Antibody Fv edits against an archaeal ubiquitin-like domain-containing protein

A tryptophan, the only one in the target sequence, lay on a strand within the binding site of this archaeal ubiquitin-like domain-containing protein. It shared the site with other nonpolar side chains, several aspartates and a pair of arginines.

Target sequence: MMHMQNQEENNMPTYTVTVADSTGDTQVQMTRPEIVATAAETKAWIFVDDRLVDASTLNDNQLNTADAIRLMPGLVGGQ

Starting antibody Fv: VH: QITLKESGPTLVKPTQTLTLTCTFSGFSLSTGGVSVSWIRQPPGKALEWLALIYFNGKTFNNPSLKSRLTVTKDTSKNQVVLTMTNMDPVDTATYYCARADGGFYLDYWGQGTLVTVSS VL: DIQMTQSPSSLSTSVGDRVTITCRASQGISSYLAWYQQKPGKAPKLLIYEASTLQSGVASRFSGSGSGTDFTFTISSLQPEDVATYFCQQYFSLRLTFGQGTKLEIK

Here is the predicted structure of the unmutated complex.
């Protein structure tokens, strides 16, 4: 009898995102909504394969095929 | 008052390594979102982006120049250093450093330094 | 790489004339485009970013428009100090690229 069953919870896909901060790059697993929310909270630019993506048009197809996903803070008030 | 200034040799022989220093004031490369780019312009030709260093130390290089480029920073001295190996006469250009604001339009530029590569 | 193509390559016109320069991207870049002025023997100076936003301290006779692939830079009334080469630059990609430039002269 086959023993199965690790039903993965049916969650939204997560992606490896490189988040830049003053200590360097940190890789974090995020869903697409988490990427958008984190970018808004930190005033970060979203880059997919070194290209800027508008948060309002970001979709899972872009993220699924990406080699690199980055959140890069913009100049936040030129501090 | 934000300023940047390039310094280094103005004459380099073919195959030698070029080292240029960008010294800046009025901002810190530790400020979130700030980057410094190196750009060159051969006489009478278009601008070519070479590389950048982001505030967190990450570097991005123009892939057309492969591994010839290295960019490092010294945040305490407000300096960024470009190293470019195996120089050739086609690399003769004015070299600029410039500040970018996360979005990577270049809002402040150095005056530039002409580097001539010749025997 | 995203190629930026400017037109015309050079332009000679009179003080007071309206000047129009175009820039076309090889693919869509949204509005992530900047315009620079480079006077002879000087470093480039940022005039416009985000296609149409004027940089602080830049004269109001300069303007920009467009999105996607087609962009326009305009000087509403040419002044003698505007003799320069003008460059567009995309920053949609981290691999920054510039247009080849438009040399503007006064007749």
């Amino acid at each position: 009898m086959m023993h199965m069953q690790n039903q993965e919870e049916n969650n939204m896909p997560t992606y490896t995102v490189t988040v830049a901060d003053s200590t360097g790059d940190t890789q974090v697993q995020m869903t697409r909504p988490e990427i958008v929310a984190t970018a808004a909270e930190t005033k970060a630019w979203i880059f997919v394969d070194d290209r800027l993506v508008d948060a309002s048009t970001l979709n899972d197809n872009q993220l699924n095929t990406a080699d690199a996903i980055r959140l890069m803070p913009g100049l936040v008030g030129g501090q | 008052q934000i300023t940047l200034k390039e310094s280094g040799p103005t004459l380099v022989k073919p195959t030698q390594t070029l080292t240029l220093t960008c010294t800046f004031s009025g901002f810190s490369l530790s400020t979130g979102g700030v980057s410094v780019s190196w750009i060159r312009q051969p006489p009478g030709k278009a601008l070519e982006w070479l590389a950048l260093i982001y505030f967190n130390g990450k570097t991005f290089n123009n892939p057309s120049l492969k591994s010839r480029l290295t960019v490092t920073k010294d945040t305490s001295k407000n300096q960024v250093v470009l190293t470019m190996t195996n120089m050739d006469p086609v690399d003769t250009a004015t070299y600029y450093c410039a500040r970018a604001d996360g979005g990577f339009y270049l809002d402040y530029w150095g005056q530039g330094t002409l580097v001539t590569v010749s025997s | 790489d995203i190629q930026m193509t400017q037109s015309p390559s050079s332009l000679s016109t009179s003080v007071g004339d309206r000047v129009t320069i175009t820039c076309r991207a090889s693919q869509g870049i949204s509005s992530y485009l900047a315009w620079y002025q480079q006077k002879p023997g000087k470093a480039p100076k940022l005039l416009i970013y985000e296609a149409s936003t004027l940089q602080s301290g830049v004269a109001s006779r300069f303007s920009g428009s467009g999105s996607g692939t087609d962009f326009t830079f305009t000087i509403s009334s040419l002044q003698p100090e505007d003799v320069a080469t003008y460059f567009c630059q995309q920053y949609f990609s981290l691999r920054l690229t510039f247009g080849q430039g438009t040399k503007l002269e006064i007749k």

Every complex described here was a computed model, and every binding outcome was a prediction drawn from such models, with nothing measured. Binder residues carry H: for the heavy chain or L: for the light chain, and target residues, such as the tryptophan W45, have no prefix. Numbering is sequential along each chain. Each round edited the incumbent, meaning the best design up to that point, and was judged against it.

Round 1. The edit H:F55K put a lysine in CDR-H2, where the phenylalanine had rested against D21 and P73. It hurt predicted binding badly. The variant could not be placed reliably on the target, so its contacts were unknown. A lysine might seem a natural partner for D21, but the result suggested that a flat ring against the proline was worth more than a possible charge pair.

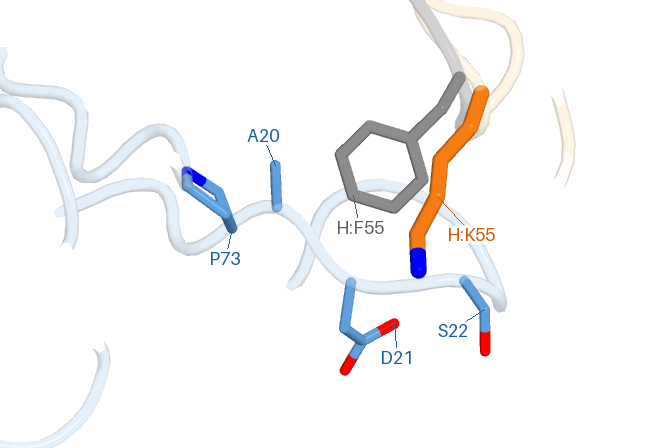
H:F55K overlaid on the earlier design's pose, with the old side chain in gray, the new one in orange and target residues A20, D21, S22 and P73 in blue. Here and below, any dashes link polar atoms that lie close in one sampled model; some don't hold up in repeat predictions, and the text doesn't count them.

Round 2. H:Y54R and L:L94R were made together. In CDR-H2, H:Y54 had lain against A20, M72 and P73 and hydrogen-bonded to the P73 backbone. In CDR-L3, L:L94 had contacted F47, D50 and M72, with a main-chain hydrogen bond to D50. The predicted binding verdict on the pair was much worse. No trustworthy pose emerged. Both edits brought charge to largely nonpolar surface, a plausible cost, though the damage could not be divided between them.

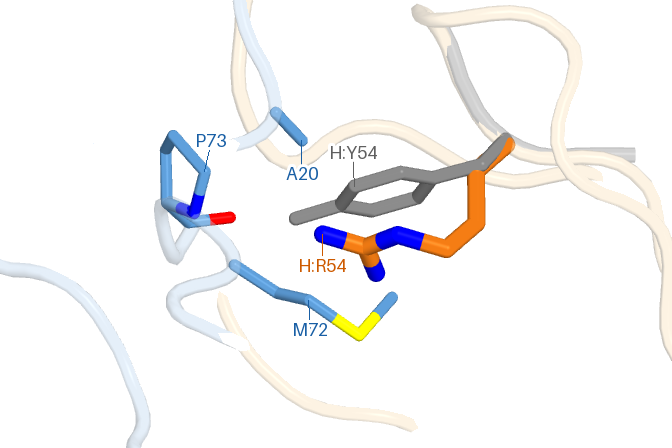
H:Y54R overlaid on the earlier design's pose, beside target residues A20, M72 and P73.

Round 3. H:F55W enlarged the CDR-H2 ring that had touched D21 and P73. After this edit, the predicted affinity was about the same, and the incumbent stayed. The tryptophan still met D21 but leaned on S22 in place of P73. Set beside the lysine result, this suggested that the position needed an aromatic face, with some freedom in where that face landed.

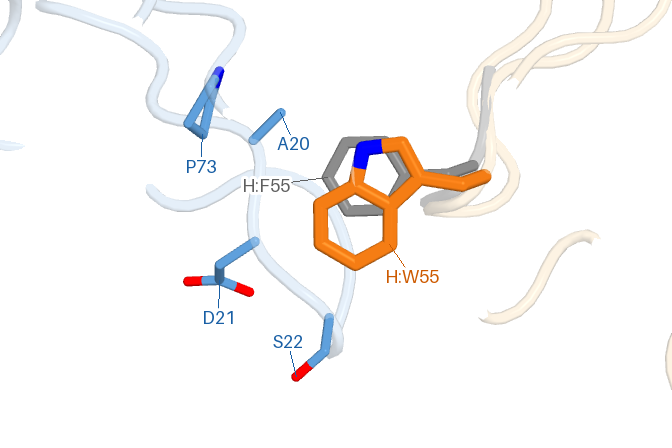
H:F55W with target residues A20, D21, S22 and P73.

Round 4. H:N56F was paired with L:S93D. The CDR-H2 asparagine had sat against G24, hydrogen-bonding to its backbone and to D25, while the CDR-L3 serine had only grazed D50 and R51. Carrying these edits, the binder was predicted to interact far more weakly than the incumbent. Its placement was too uncertain to read contacts from. Phenylalanine lacks the asparagine's hydrogen-bonding groups, and an aspartate near D50 might have been repelled, so either edit could have been responsible.

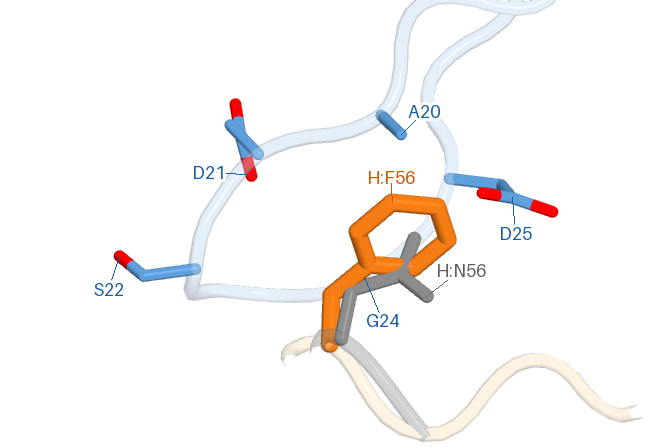
H:N56F overlaid on the earlier design's pose, near target residues A20, D21, S22, G24 and D25.

Round 5. H:N56H replaced the same asparagine at G24 and D25, and H:G103W replaced a CDR-H3 glycine that had brushed W45. Together they hurt predicted binding severely. The model gave no dependable arrangement of the complex. Histidine may have missed the asparagine's hydrogen-bond geometry, or the new tryptophan may have been too bulky beside W45, and the round could not separate these explanations.

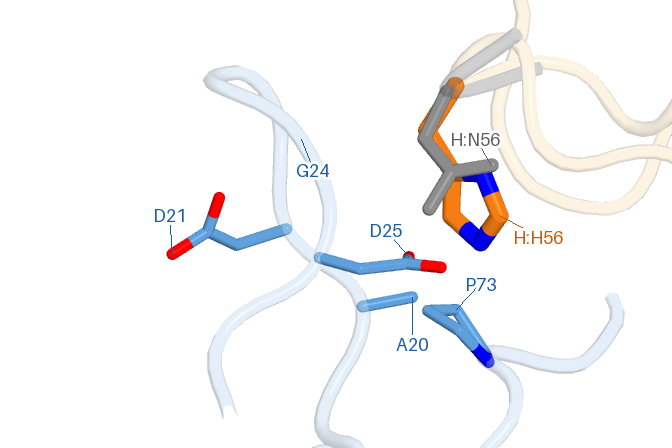
H:N56H with target residues A20, D21, G24, D25 and P73.

Round 6. H:F60W changed a CDR-H2 phenylalanine that had lain across R70 and M72. The computed binding verdict was steady, and the edit was not kept. The tryptophan preserved those contacts and added a hydrogen bond to D50. That bond brought no evident benefit, perhaps because it only replaced bonds that the same groups would otherwise make with water.

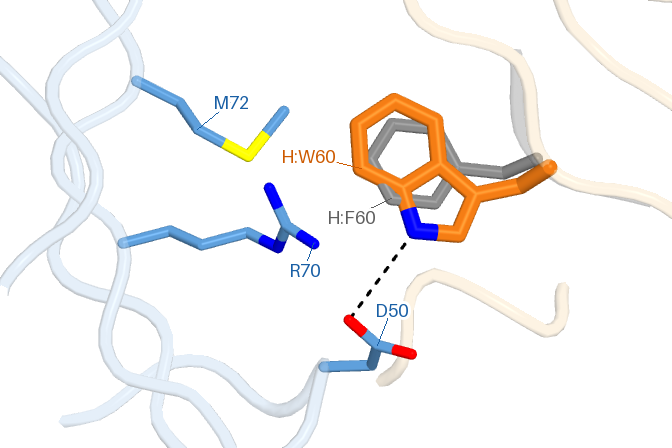
H:F60W with target residues D50, R70 and M72.

Round 7. H:G32Y came with H:F55E. The CDR-H1 glycine had made only glancing contact with G74, L75 and V76, and the phenylalanine had covered D21 and P73. After these edits, the expected affinity was far lower. No reliable pose was found. Trading the ring for a negative charge beside D21 was a likely liability, in line with the earlier edits at H:55, but the bulky tyrosine could also have contributed.

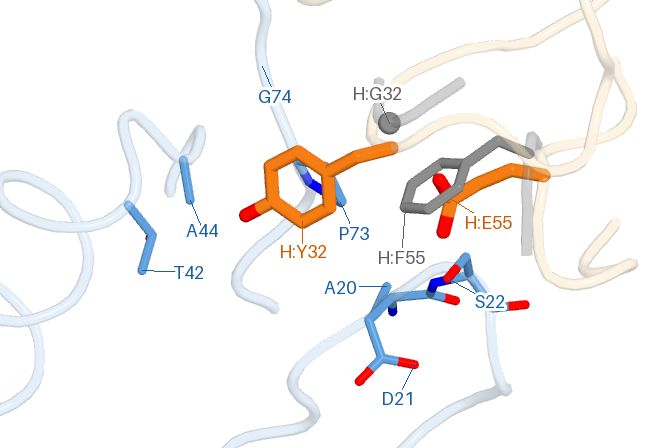
H:G32Y and H:F55E with target residues including D21, S22, P73 and G74.

Round 8. L:F92V shrank a CDR-L3 residue that had pressed against R51 and L52 and shared a main-chain hydrogen bond with L52. Carrying the valine, the binder formed a stronger predicted interaction than the incumbent and replaced it. The bond to L52 survived while the ring's packing disappeared, and the backbone of L:G28 gained a hydrogen bond to R51. The smaller side chain probably gave the arginine room to reach CDR-L1.

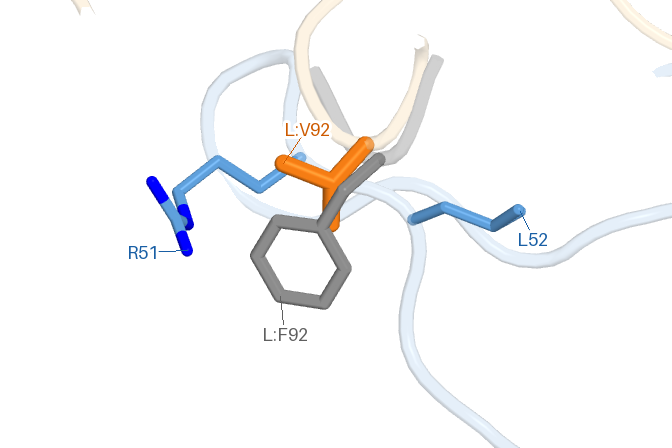
L:F92V with target residues R51 and L52.

Round 9. H:G103K gave a long side chain to the CDR-H3 glycine that had scarcely reached W45. It helped predicted binding and joined L:F92V in the incumbent. The lysine lay against W45, and packing also appeared between H:V34 and L75, H:F104 and M72, and L:V92 and R51. A lysine can lay its methylenes along an indole and bring its charge near the ring, which may explain the gain. Its flexibility may also have suited the spot better than tryptophan, although that residue was never tried alone.

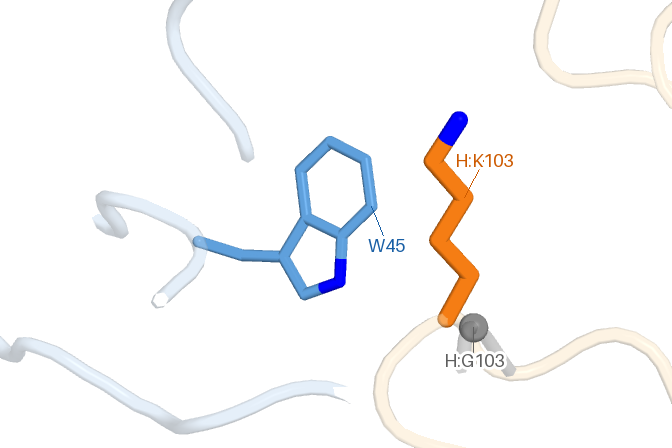
H:G103K with target residue W45.

Round 10. H:N56Y, made alone, replaced the asparagine that had hydrogen-bonded to D25 and the G24 backbone. The modelled verdict was that binding worsened. The tyrosine spread over A20, D21, S22 and G24 and still bonded to D25, but the bond to the G24 backbone was gone. H:Y54 also lost A20, while H:V34 and H:D101 lost L75. The small amide apparently fitted this turn in a way that a ring could not, which agreed with the paired rounds involving phenylalanine and histidine.

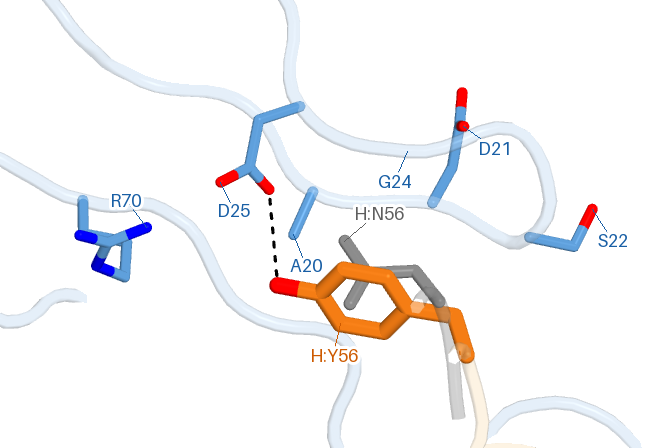
H:N56Y with target residues including A20, D21, S22, G24 and D25.

Round 11. H:G33V was combined with H:D101N. The CDR-H1 glycine had lightly touched P73, G74 and L75, and the CDR-H3 aspartate had rested on L75. After these edits, the computed affinity was lower. The valine contacted P73 and L75 and the asparagine kept L75, but H:V34 lost L75, H:Y54 lost A20, and H:N56 lost its bond to the G24 backbone. Added bulk at H:33 may have nudged CDR-H2 out of position, though removal of the charge at H:101 could also have mattered.

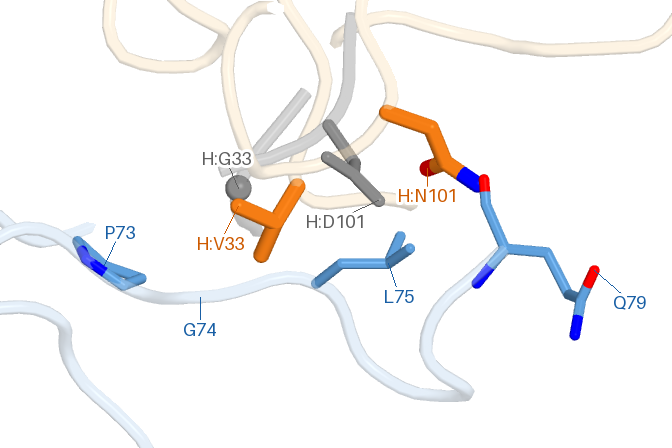
H:G33V and H:D101N with target residues P73, G74, L75 and Q79.

Round 12. L:V92F restored the original phenylalanine, now with H:K103 present. The valine had touched R51 and held the main-chain bond to L52. Carrying the ring again, the binder formed a weaker predicted interaction than the incumbent. Packing against L52 returned, and the hydrogen bond from L:G28 to R51 vanished. This mirrored round 8 and supported the inference that letting R51 reach that backbone outweighed the extra nonpolar contact.

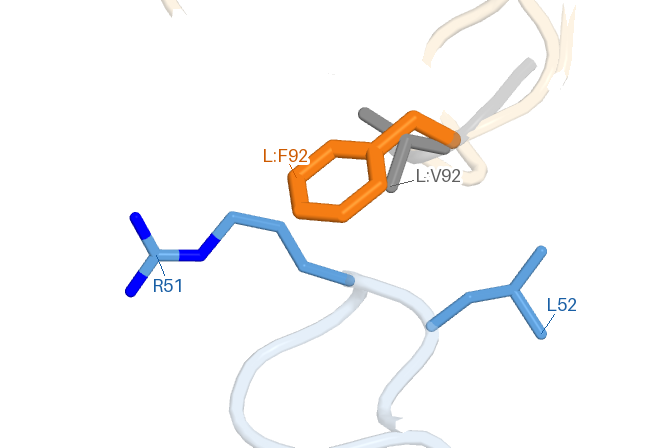
L:V92F with target residues R51 and L52.

Round 13. H:G32I and H:T59V changed a CDR-H1 glycine that had skimmed G74 and L75 and a CDR-H2 threonine with no lasting target contact. The pair helped predicted binding, and both edits entered the incumbent. The isoleucine settled against P73, H:V59 remained out of steady contact, and H:V34 lost its hold on L75. Nonpolar cover for the proline was the visible candidate for the gain, but the valine could have acted within the antibody, and neither edit was tested alone.

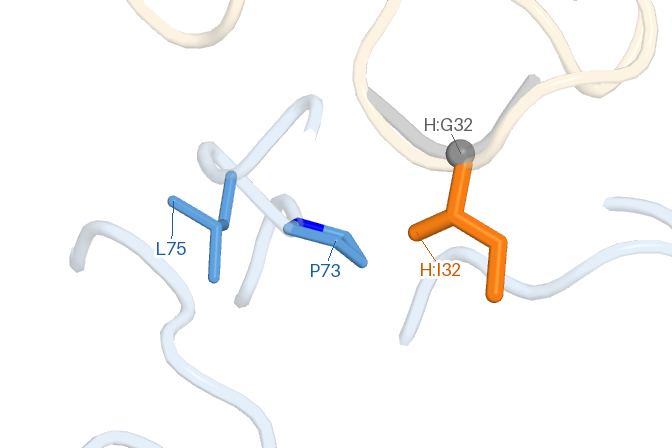
H:G32I with target residues P73 and L75.

Round 14. H:F27H and H:I32W both fell in CDR-H1. The phenylalanine had made no consistent contact with the target, and the isoleucine had sat on P73. The predicted verdict was that binding worsened. The tryptophan reached D21, S22, P73 and V76, the histidine just brushed L75, and H:F104 lost M72. The large ring may have shifted the interface, or losing H:F27 may have unsettled its own loop.

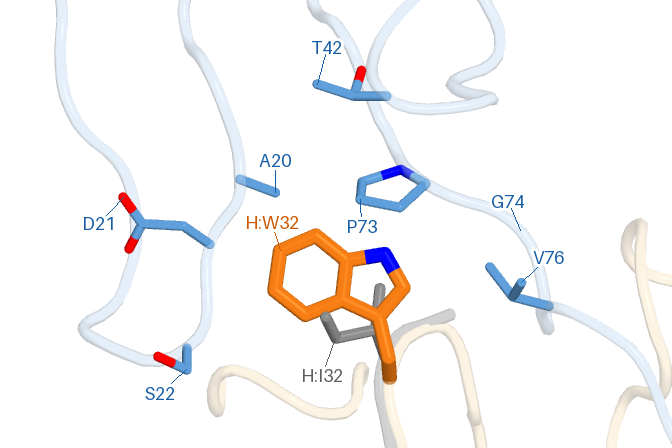
H:I32W with target residues including D21, S22, P73 and V76.

Round 15. H:V34G removed a CDR-H1 side chain that by then had no persistent target contact. After this edit, the modelled affinity was essentially unchanged, and the incumbent kept its valine. The glycine made only faint contact with L75. Packing between H:V34 and L75 had come and gone in earlier rounds, and it seemed to contribute little.

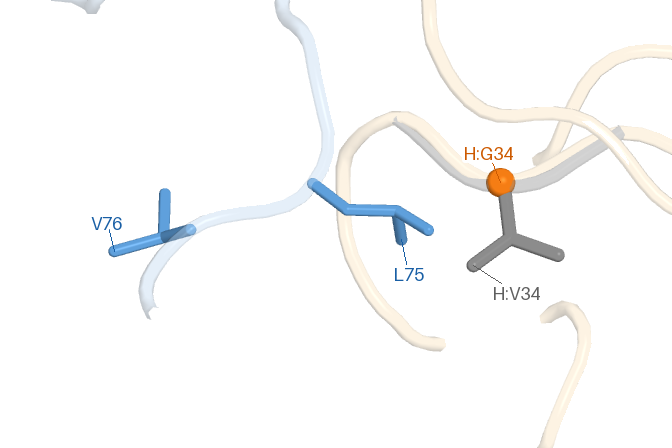
H:V34G with target residues L75 and V76.

Round 16. H:I32L was made with L:S30A. The isoleucine had leaned on P73, and the CDR-L1 serine had no regular contact with the target. Carrying these edits, the binder formed a predicted interaction that roughly matched the incumbent's, so neither was adopted. The leucine met P73 as well, and the alanine found no steady partner. The simplest reading was that either medium-sized aliphatic residue served at H:32 and that the serine hydroxyl was dispensable.

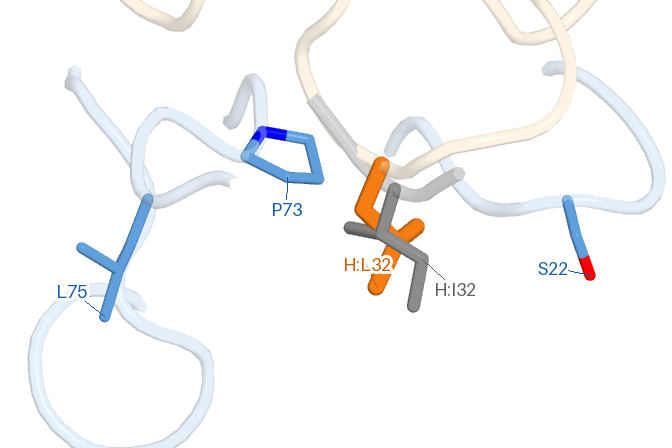
H:I32L with target residues S22, P73 and L75.

The best design overall came from round 13 and carried L:F92V, H:G103K, H:G32I and H:T59V. It was predicted to bind far better than the starting Fv, although confidence in its modelled interface was only moderate.

Final design: VH: QITLKESGPTLVKPTQTLTLTCTFSGFSLSTIGVSVSWIRQPPGKALEWLALIYFNGKVFNNPSLKSRLTVTKDTSKNQVVLTMTNMDPVDTATYYCARADGKFYLDYWGQGTLVTVSS VL: DIQMTQSPSSLSTSVGDRVTITCRASQGISSYLAWYQQKPGKAPKLLIYEASTLQSGVASRFSGSGSGTDFTFTISSLQPEDVATYFCQQYVSLRLTFGQGTKLEIK

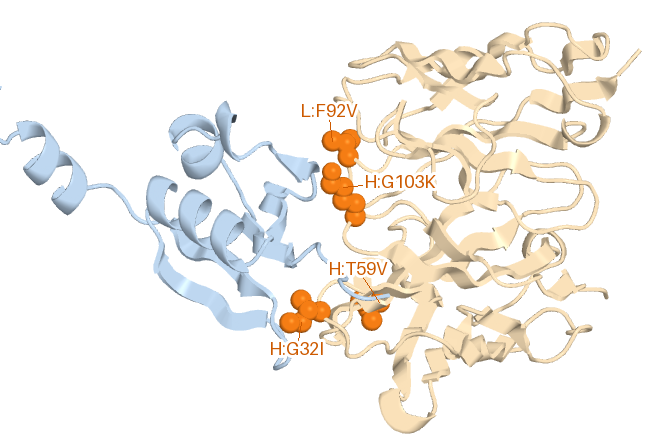
The whole final complex, with the target in pale blue, the binder in pale orange and the side chains that differ from the start as orange spheres.

In the final model, CDR-H2 carried much of the interface. The predictions favored keeping H:Y54 over A20, M72 and P73, an aromatic ring at H:55 beside D21, and another at H:60 over R70 and M72, with phenylalanine or tryptophan serving at either of the last two. They favored asparagine at H:56, bonded to D25 and the G24 backbone. Designs with a charged residue at H:54 or H:55, or a ring at H:56, all fared worse, though only H:F55K and H:N56Y were isolated. At H:32, the better designs had isoleucine or leucine against P73. Large aromatics there and valine at H:33 appeared only in losing pairs of edits, which made them suspect without proving them harmful.

Across the rest of the site, the predictions favored a lysine at H:103 along W45, with nonpolar H:F104 and L:L94 retained on F47. They preferred compact valine to phenylalanine at L:92, apparently because it left R51 free to bond with L:G28. Main-chain hydrogen bonds ran from H:G102 to G74, L:V92 to L52 and L:L94 to D50. Overall, the predictions favored covering W45 and P73 while avoiding bulk that gained contact area at the expense of hydrogen bonds to the backbone.